User: The target is a glutaredoxin domain-containing protein from Candidatus Omnitrophica bacterium 4484_70.2: MTNLKKDIYLKLMEEIILFSGEGCPACDEVKKHLKNPSRIKIVDVTKDEDYARLAFENDILAIPTVAIKTSDGIKKCELKFEGNTVKAKCGNKEIIL

The starting design is a 63-residue minibinder: MTAEEFLKKIKEFREEKGEAFDDVYEKAVRRVRRVEKNGEKPPNSSFLEKLYKIFKRAFEKIN

In silico complex, binder last:
């Protein structure tokens, strides 16, 4: 197995999703503080039916919520504000958003 | 829409169409209770309205 194939495989298996929506000032606050918005798929569960259903099926009813999507499913993360930085704690791993 | 209103409306679908909505209602109850149990903020009202419209559309397709 080559390092290039492993890197491509890992990228395809992990996606960072910010579940967001209308009527959500806390969602707006998170969006303002994103350091790496190109890494994050921001979705609107109040407008996008497919993502509303996805969130519901994975026990996500509060927004904003950050989750990691892999081939194994969706793992919900804890959002943390530290100064002007928003982080997501996903199990033992922290990601600067 | 409040979480209580949402559950009541989904329950009405289950009562009218029977088994076709048993799974949806059970999941809805479990999801709302899990959020409350975890000490999280109440479910977003606009999100619940979107979910209701999704389930209502499915309800209306069942004869």
């Amino acid at each position: 197995m080559t390092n290039l194939k492993k890197d491509i495989y890992l990228k395809l298996m992990e996606e960072i999703i910010l579940f967001s929506g209308e009527g959500c000032p806390a969602c707006d606050e998170v969006k303002k503080h994103l350091k790496n918005p190109s890494r994050i798929k921001i979705v609107d569960v109040t407008k996008d039916e497919d993502y509303a259903r996805l969130a519901f099926e994975n026990d996500i009813l509060a927004i904003p919520t950050v989750a990691i999507k892999t081939s194994d499913g969706i793992k919900k993360c804890e959002l943390k504000f530290e100064g002007n930085t928003v982080k997501a704690k996903c199990g033992n791993k922290e990601i600067i958003l | 829409m409040t979480a209580e209103e949402f559950l009541k409306k989904i329950k009405e679908f289950r009562e009218e169409k029977g088994e076709a909505f048993d799974d949806v209602y059970e999941k809805a109850v479990r999801r709302v209770r899990r959020v409350e149990k975890n000490g999280e903020k109440p479910p977003n009202s606009s999100f619940l309205e979107k979910l209701y419209k999704i389930f209502k559309r499915a309800f209306e397709k069942i004869n």

Where do they meet?

Reply: The site comprises target helix residues E49, A52, R53, F56 and E57, flanked by loop residues V45 to D48 and D59 to I63. Binder helices 2 and 3 and their connecting loop cover the hydrophobic target residues F56 and L61, with salt bridges around the edge. All structures and binding outcomes here come from a computational model, not from measurement.

User: What does F59→A do in binder helix 3?

Reply: It is predicted to boost binding, and this candidate becomes the running best. Neither side chain has a stable contact with the target, and binder E40 loses its salt bridge to target K76, so the contacts do not explain the gain.

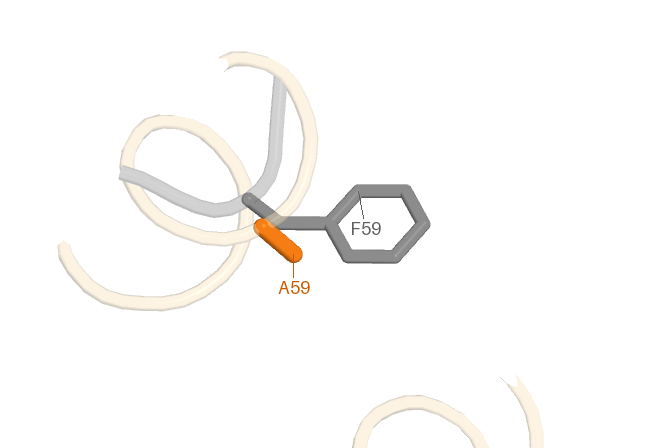
Binder F59→A is shown with the old side chain gray and the new one orange; target residues, blue in close-ups, are too distant to appear. Each close-up shows one of several predicted models, with close polar atoms joined by dashes; a bond that most other predictions lack is treated as absent in the text.

User: What about N44→D in the binder loop?

Reply: Predicted binding is greatly reduced. In the running best, N44 hydrogen-bonds to the backbone of target G23 and rests against target I63. The candidate cannot be placed reliably on the target. Aspartate lacks asparagine's side-chain hydrogen-bond donor, which may matter in this loop arrangement.

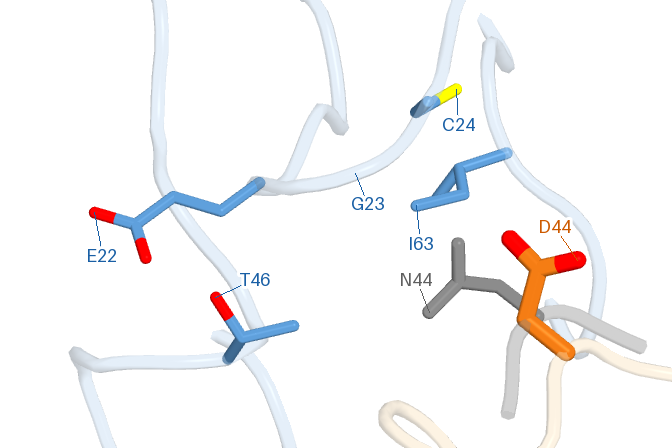
Binder N44→D is shown near target G23, C24 and I63.

User: And L51→Y in helix 3?

Reply: This is computed to be strongly unfavorable. Binder L51 sits against target A52 and F56, and with tyrosine no dependable complex emerges. A larger ring with a polar tip probably fits poorly in that hydrophobic space.

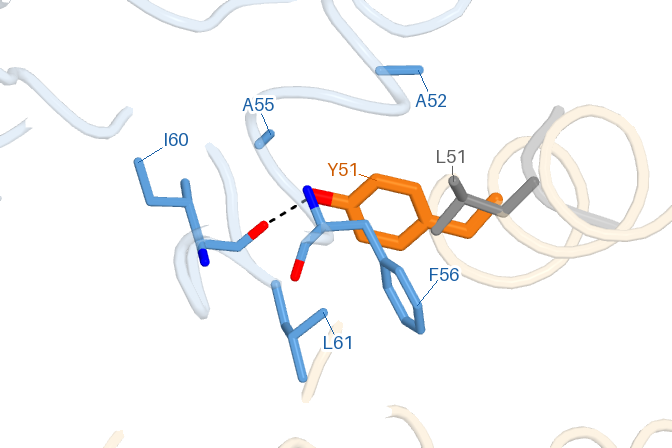
Binder L51→Y appears with target A52, F56 and L61.

User: How does K27→E in helix 2 fare?

Reply: Predicted binding is essentially unchanged, so K27 stays. Glutamate still touches target F56 but gives up lysine's salt bridge to target E57. Other contacts shift, including a restored bridge from binder E40 to target K76, so the lost bridge seems dispensable or compensated.

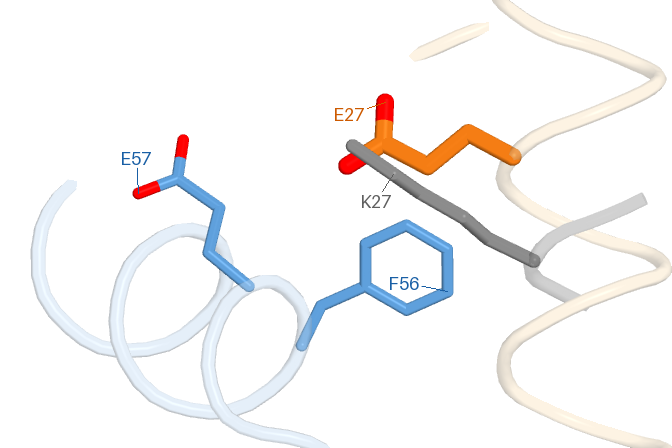
Binder K27→E is shown beside target F56 and E57.

User: What if K27→E, R31→K and N44→D come together?

Reply: The candidate is far inferior by the score. In helix 2, binder E27 lacks the bridge to target E57, while K31 keeps arginine's bonds to target D59 and the F56 backbone but loses those contacts made with the E57 backbone and L61. Binder D44 forms a backbone hydrogen bond with target L61. Weaker anchoring around target E57 may contribute, but no single change can be blamed.

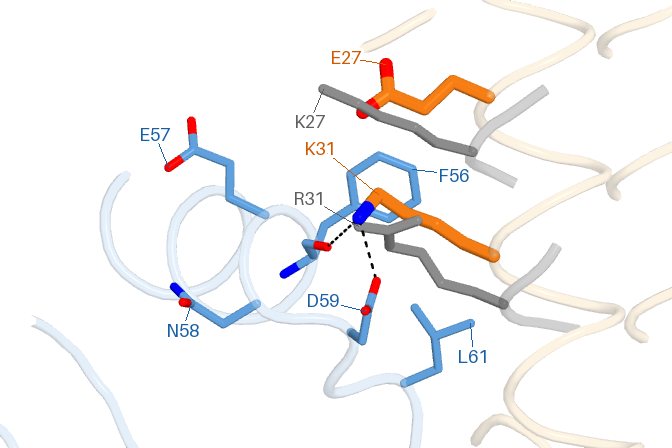
Binder R31→K and K27→E appear with target F56, E57 and D59.

User: What happens with A28→L and R34→Y in helix 2, plus F47→W in helix 3?

Reply: The predicted effect is strongly negative. In the running best, A28 touches target F56, R34 pairs with target D59, and F47 nestles among target V45, A52 and L61. The candidate's placement is uncertain. Crowding and the removal of a positive charge are both plausible causes.

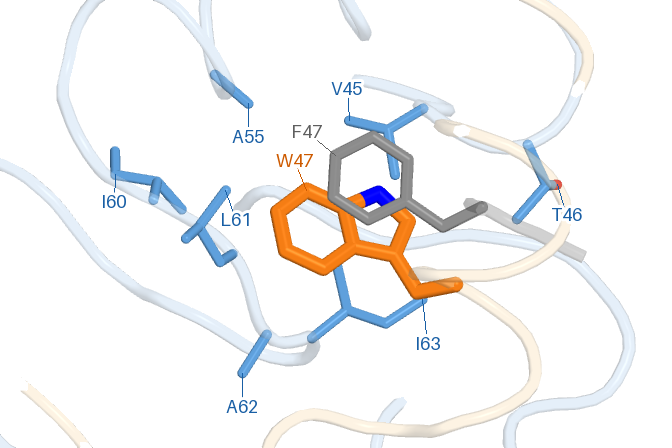
Binder F47→W is shown among target V45, A55 and L61.

User: And A28→L with R31→Q and L51→I?

Reply: Together they are predicted to diminish binding sharply. Binder L28 reaches target L61 as well as F56, and I51 retains leucine's contacts with target A52 and F56. Binder Q31, however, touches only target L61, losing the salt bridge to target D59 and the hydrogen bonds to the target backbone. That missing anchor is a likely cause, though it is not isolated.

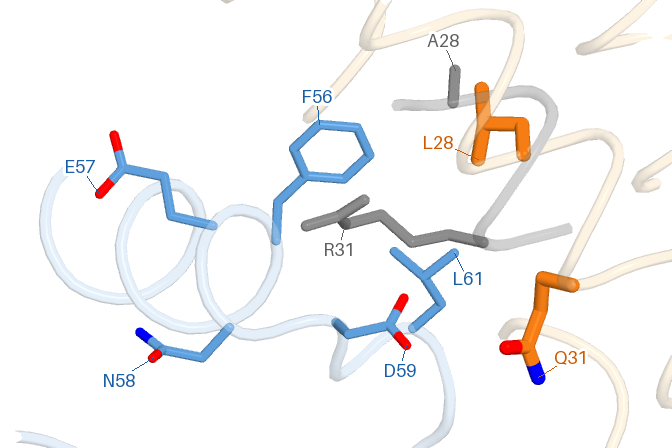
Binder R31→Q and A28→L appear beside target F56, E57, D59 and L61.

User: How about R34→Y with S46→L and F47→G?

Reply: Predicted binding is much reduced, and no trustworthy arrangement is found. Binder S46, in helix 3, originally touches target T46. Tyrosine cannot reproduce R34's salt bridge to target D59, and glycine leaves no side chain to meet target V45, A52 and L61. Glycine may also destabilize the helix.

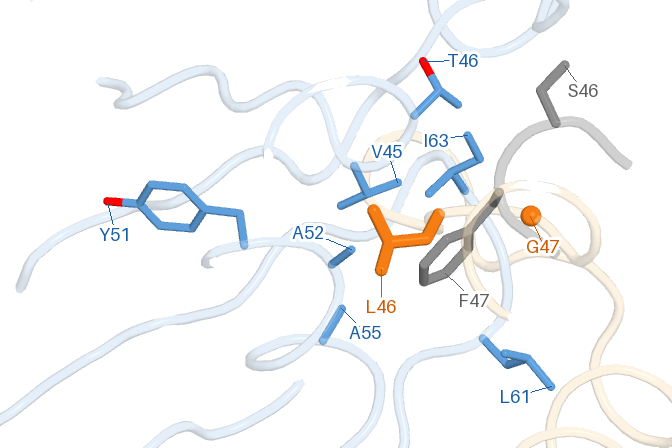
Binder F47→G and S46→L are overlaid on the earlier design's pose, near target V45, T46, A52 and L61.

User: What does F55→V do in helix 3?

Reply: It is computed to be highly unfavorable. Binder F55 lies against target F56, whereas the valine candidate has no reliable docking position. Valine is probably too short to replace that aromatic contact, and it may support the binder's fold less well.

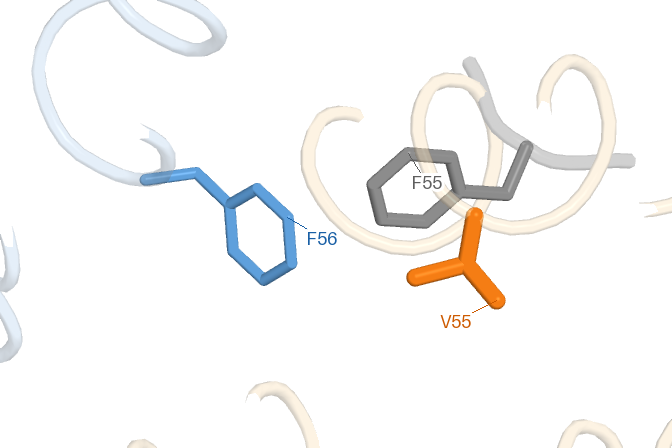
Binder F55→V is shown next to target F56.

User: What about K27→L, R31→K and F47→Y?

Reply: This candidate is inferior by the score. Binder L27 keeps contact with target F56 but loses the bridge to E57, while K31 preserves arginine's main polar bonds. Binder Y47 retains the hydrophobic contacts and adds hydrogen bonds to the backbone of target A52, F56 and I60. Those bonds may not repay the cost of burying a hydroxyl, though the three effects cannot be separated.

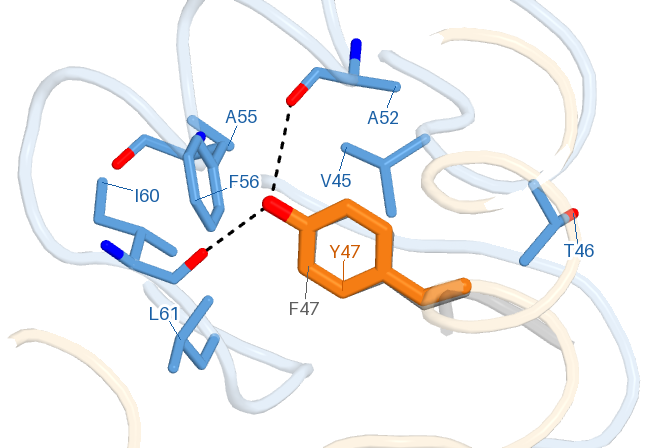
Binder F47→Y appears with target V45, A52, F56, I60 and L61.

User: And K27→Y, with P43→W in the loop and I54→R in helix 3?

Reply: These are predicted to diminish binding greatly. Beforehand, binder K27 pairs with target E57, P43 touches target L61, and I54 lies along target E49 and R53. The new contacts cannot be modelled with confidence. A reshaped loop or repulsion from target R53 could contribute.

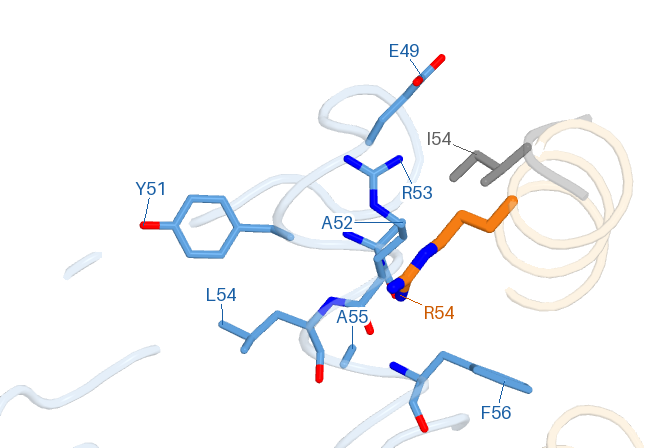
Binder I54→R is overlaid on the earlier design's pose, near target E49 and R53.

User: What does I54→V do alone?

Reply: Its predicted effect is strongly negative. Valine keeps the contact with target E49 but no longer reaches target R53. It is just one carbon smaller, which suggests that isoleucine's reach across the target helix matters.

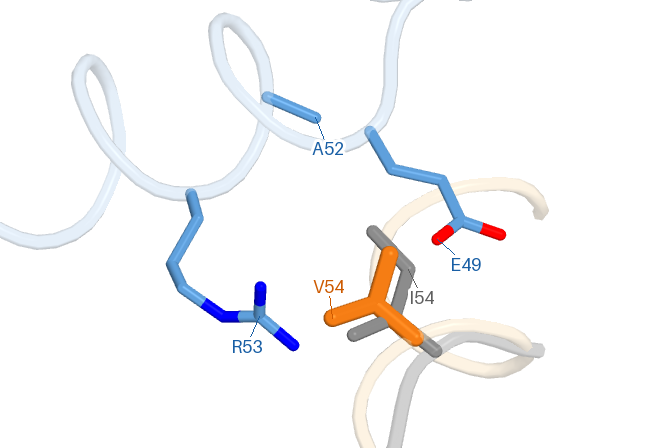
Binder I54→V is shown with target E49, A52 and R53.

User: How does K41→L in the loop fare with L51→M and I54→R?

Reply: The combination is far inferior by the score, with no credible placement on the target. Binder K41 only grazes target A26, whereas L51 meets target A52 and F56, and I54 meets target E49 and R53. Disturbing those helix contacts seems the likelier cause.

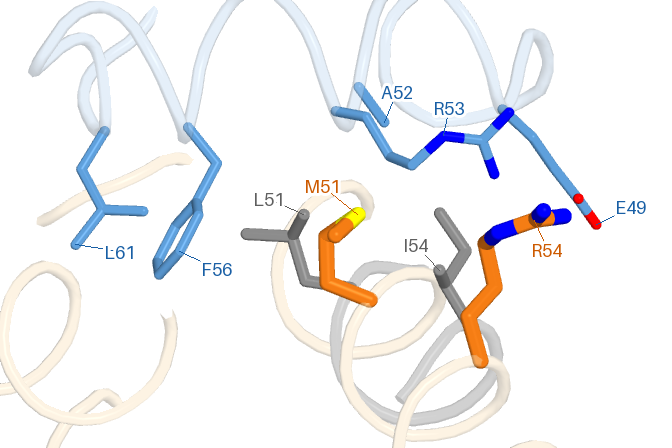
Binder I54→R and L51→M are overlaid on the earlier design's pose, near target E49, A52, R53 and F56.

User: What about A28→F?

Reply: Predicted binding is reduced. Like alanine, phenylalanine touches target F56. Binder V32 gains contact with target L61, but R31 loses it, and binder K50 loses its contact with target K47 and its bridge to E49. The bulky ring may nudge the helices out of position.

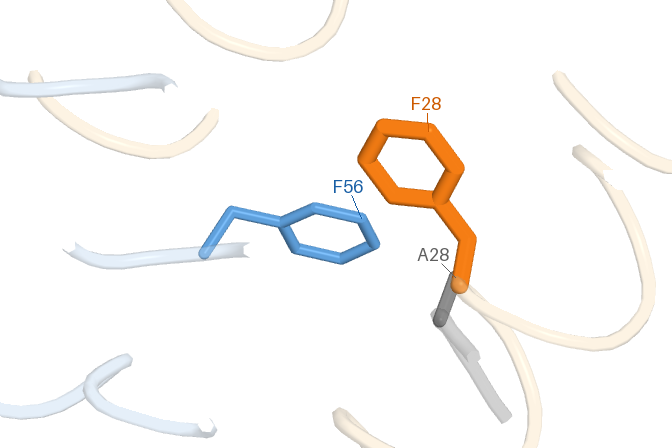
Binder A28→F is shown beside target F56.

User: And R31→K with F47→L and K50→M?

Reply: Predicted binding is improved, and all three changes join F59→A in the running best. Binder K31 keeps the bridge to target D59 and the hydrogen bonds to the backbone of target F56 and E57. In helix 3, L47 still meets target V45, A52 and L61, while M50 lies along target T46, K47 and E49 without lysine's salt bridge. Binder N44 also trades its hydrogen bond to target G23 for a backbone pairing with target L61. The helix may seat more snugly, but the credit belongs to the set.

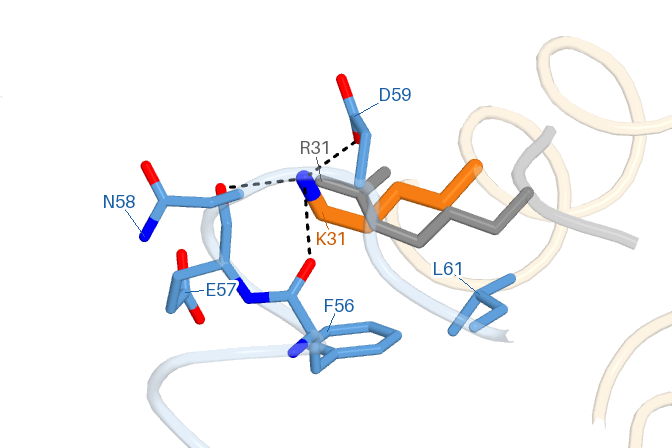
Binder R31→K appears with target F56, E57 and D59.

User: What happens with V35→T in helix 2, plus G39→P and N44→D in the loop?

Reply: This candidate is superior by the score and becomes the running best. Binder T35 touches target L61 as valine does, and P39, like glycine, makes no lasting target contact. Binder D44 keeps the backbone bond to target L61 and the contact with I63. A few contacts disappear elsewhere, so the interface does not explain the gain.

Proline may stiffen the loop. Aspartate also appears in two much poorer candidates, one with the same backbone bond, so its effect seems to depend on the surrounding sequence.

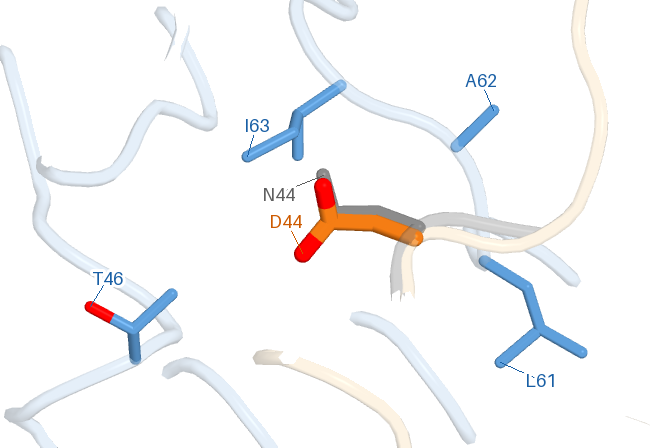
Binder N44→D is shown near target L61, A62 and I63.

User: How about K41→R, M50→A and I54→R?

Reply: The set is computed to be unfavorable and is not kept. Binder R41 retains contact with target A62 and adds hydrogen bonds to target T65 and the P64 backbone. Binder A50 touches only target T46, giving up K47, E49 and A52. Binder R54 keeps isoleucine's contacts and bridges to target D50, but sits near the positive target R53. Lost packing and repulsion may outweigh the new bonds.

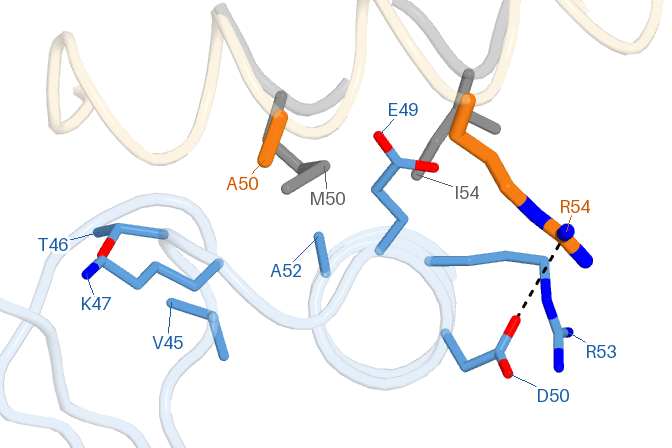
Binder M50→A and I54→R appear with target T46, E49, D50 and R53.

User: Which design is best overall?

Reply: It carries R31→K, V35→T, G39→P, N44→D, F47→L, K50→M and F59→A. It is far superior to the start by the score, and its interface is predicted with confidence.

Its sequence is: MTAEEFLKKIKEFREEKGEAFDDVYEKAVRKVRRTEKNPEKPPDSSLLEMLYKIFKRAAEKIN

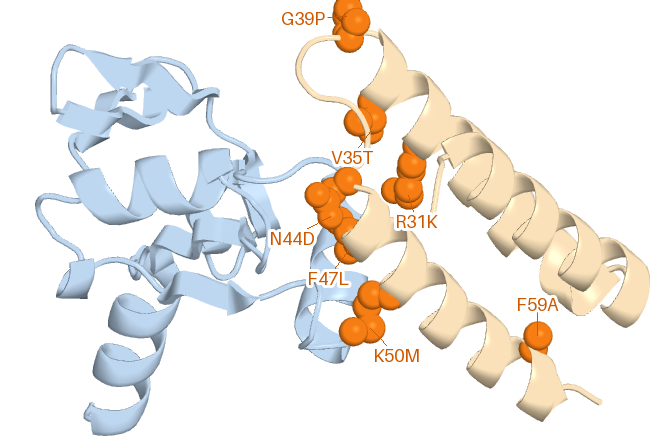
The whole final complex shows the target in pale blue and the binder in pale orange, with side chains that differ from the start as orange spheres.

User: What does this target want from a binder?

Reply: The predictions favor a closely fitted hydrophobic face on helix 3. Binder L51 and F55 cover target F56, and I54 spans target E49 and R53; a lone substitution at each is very costly. Leucine at binder 47 and methionine at 50 suit the patch around target V45, T46 and A52, though their support comes from a combined change.

On helix 2, the predictions favor a small residue at 28 and a positive one at 31 that reaches target D59 and the backbone of F56 and E57. Binder R34 also pairs with target D59, while V32 and T35 cover target L61. In the loop, binder 44 pairs its backbone with target L61, with aspartate favored only alongside other changes.

The predictions argue against large rings at binder 28 or 51, shorter side chains at 54 or 55 and, less directly, removing the charge at 31 or 34 or placing arginine at 54. Extra hydrogen bonds alone do not ensure better predicted binding, so preserving the hydrophobic fit comes first.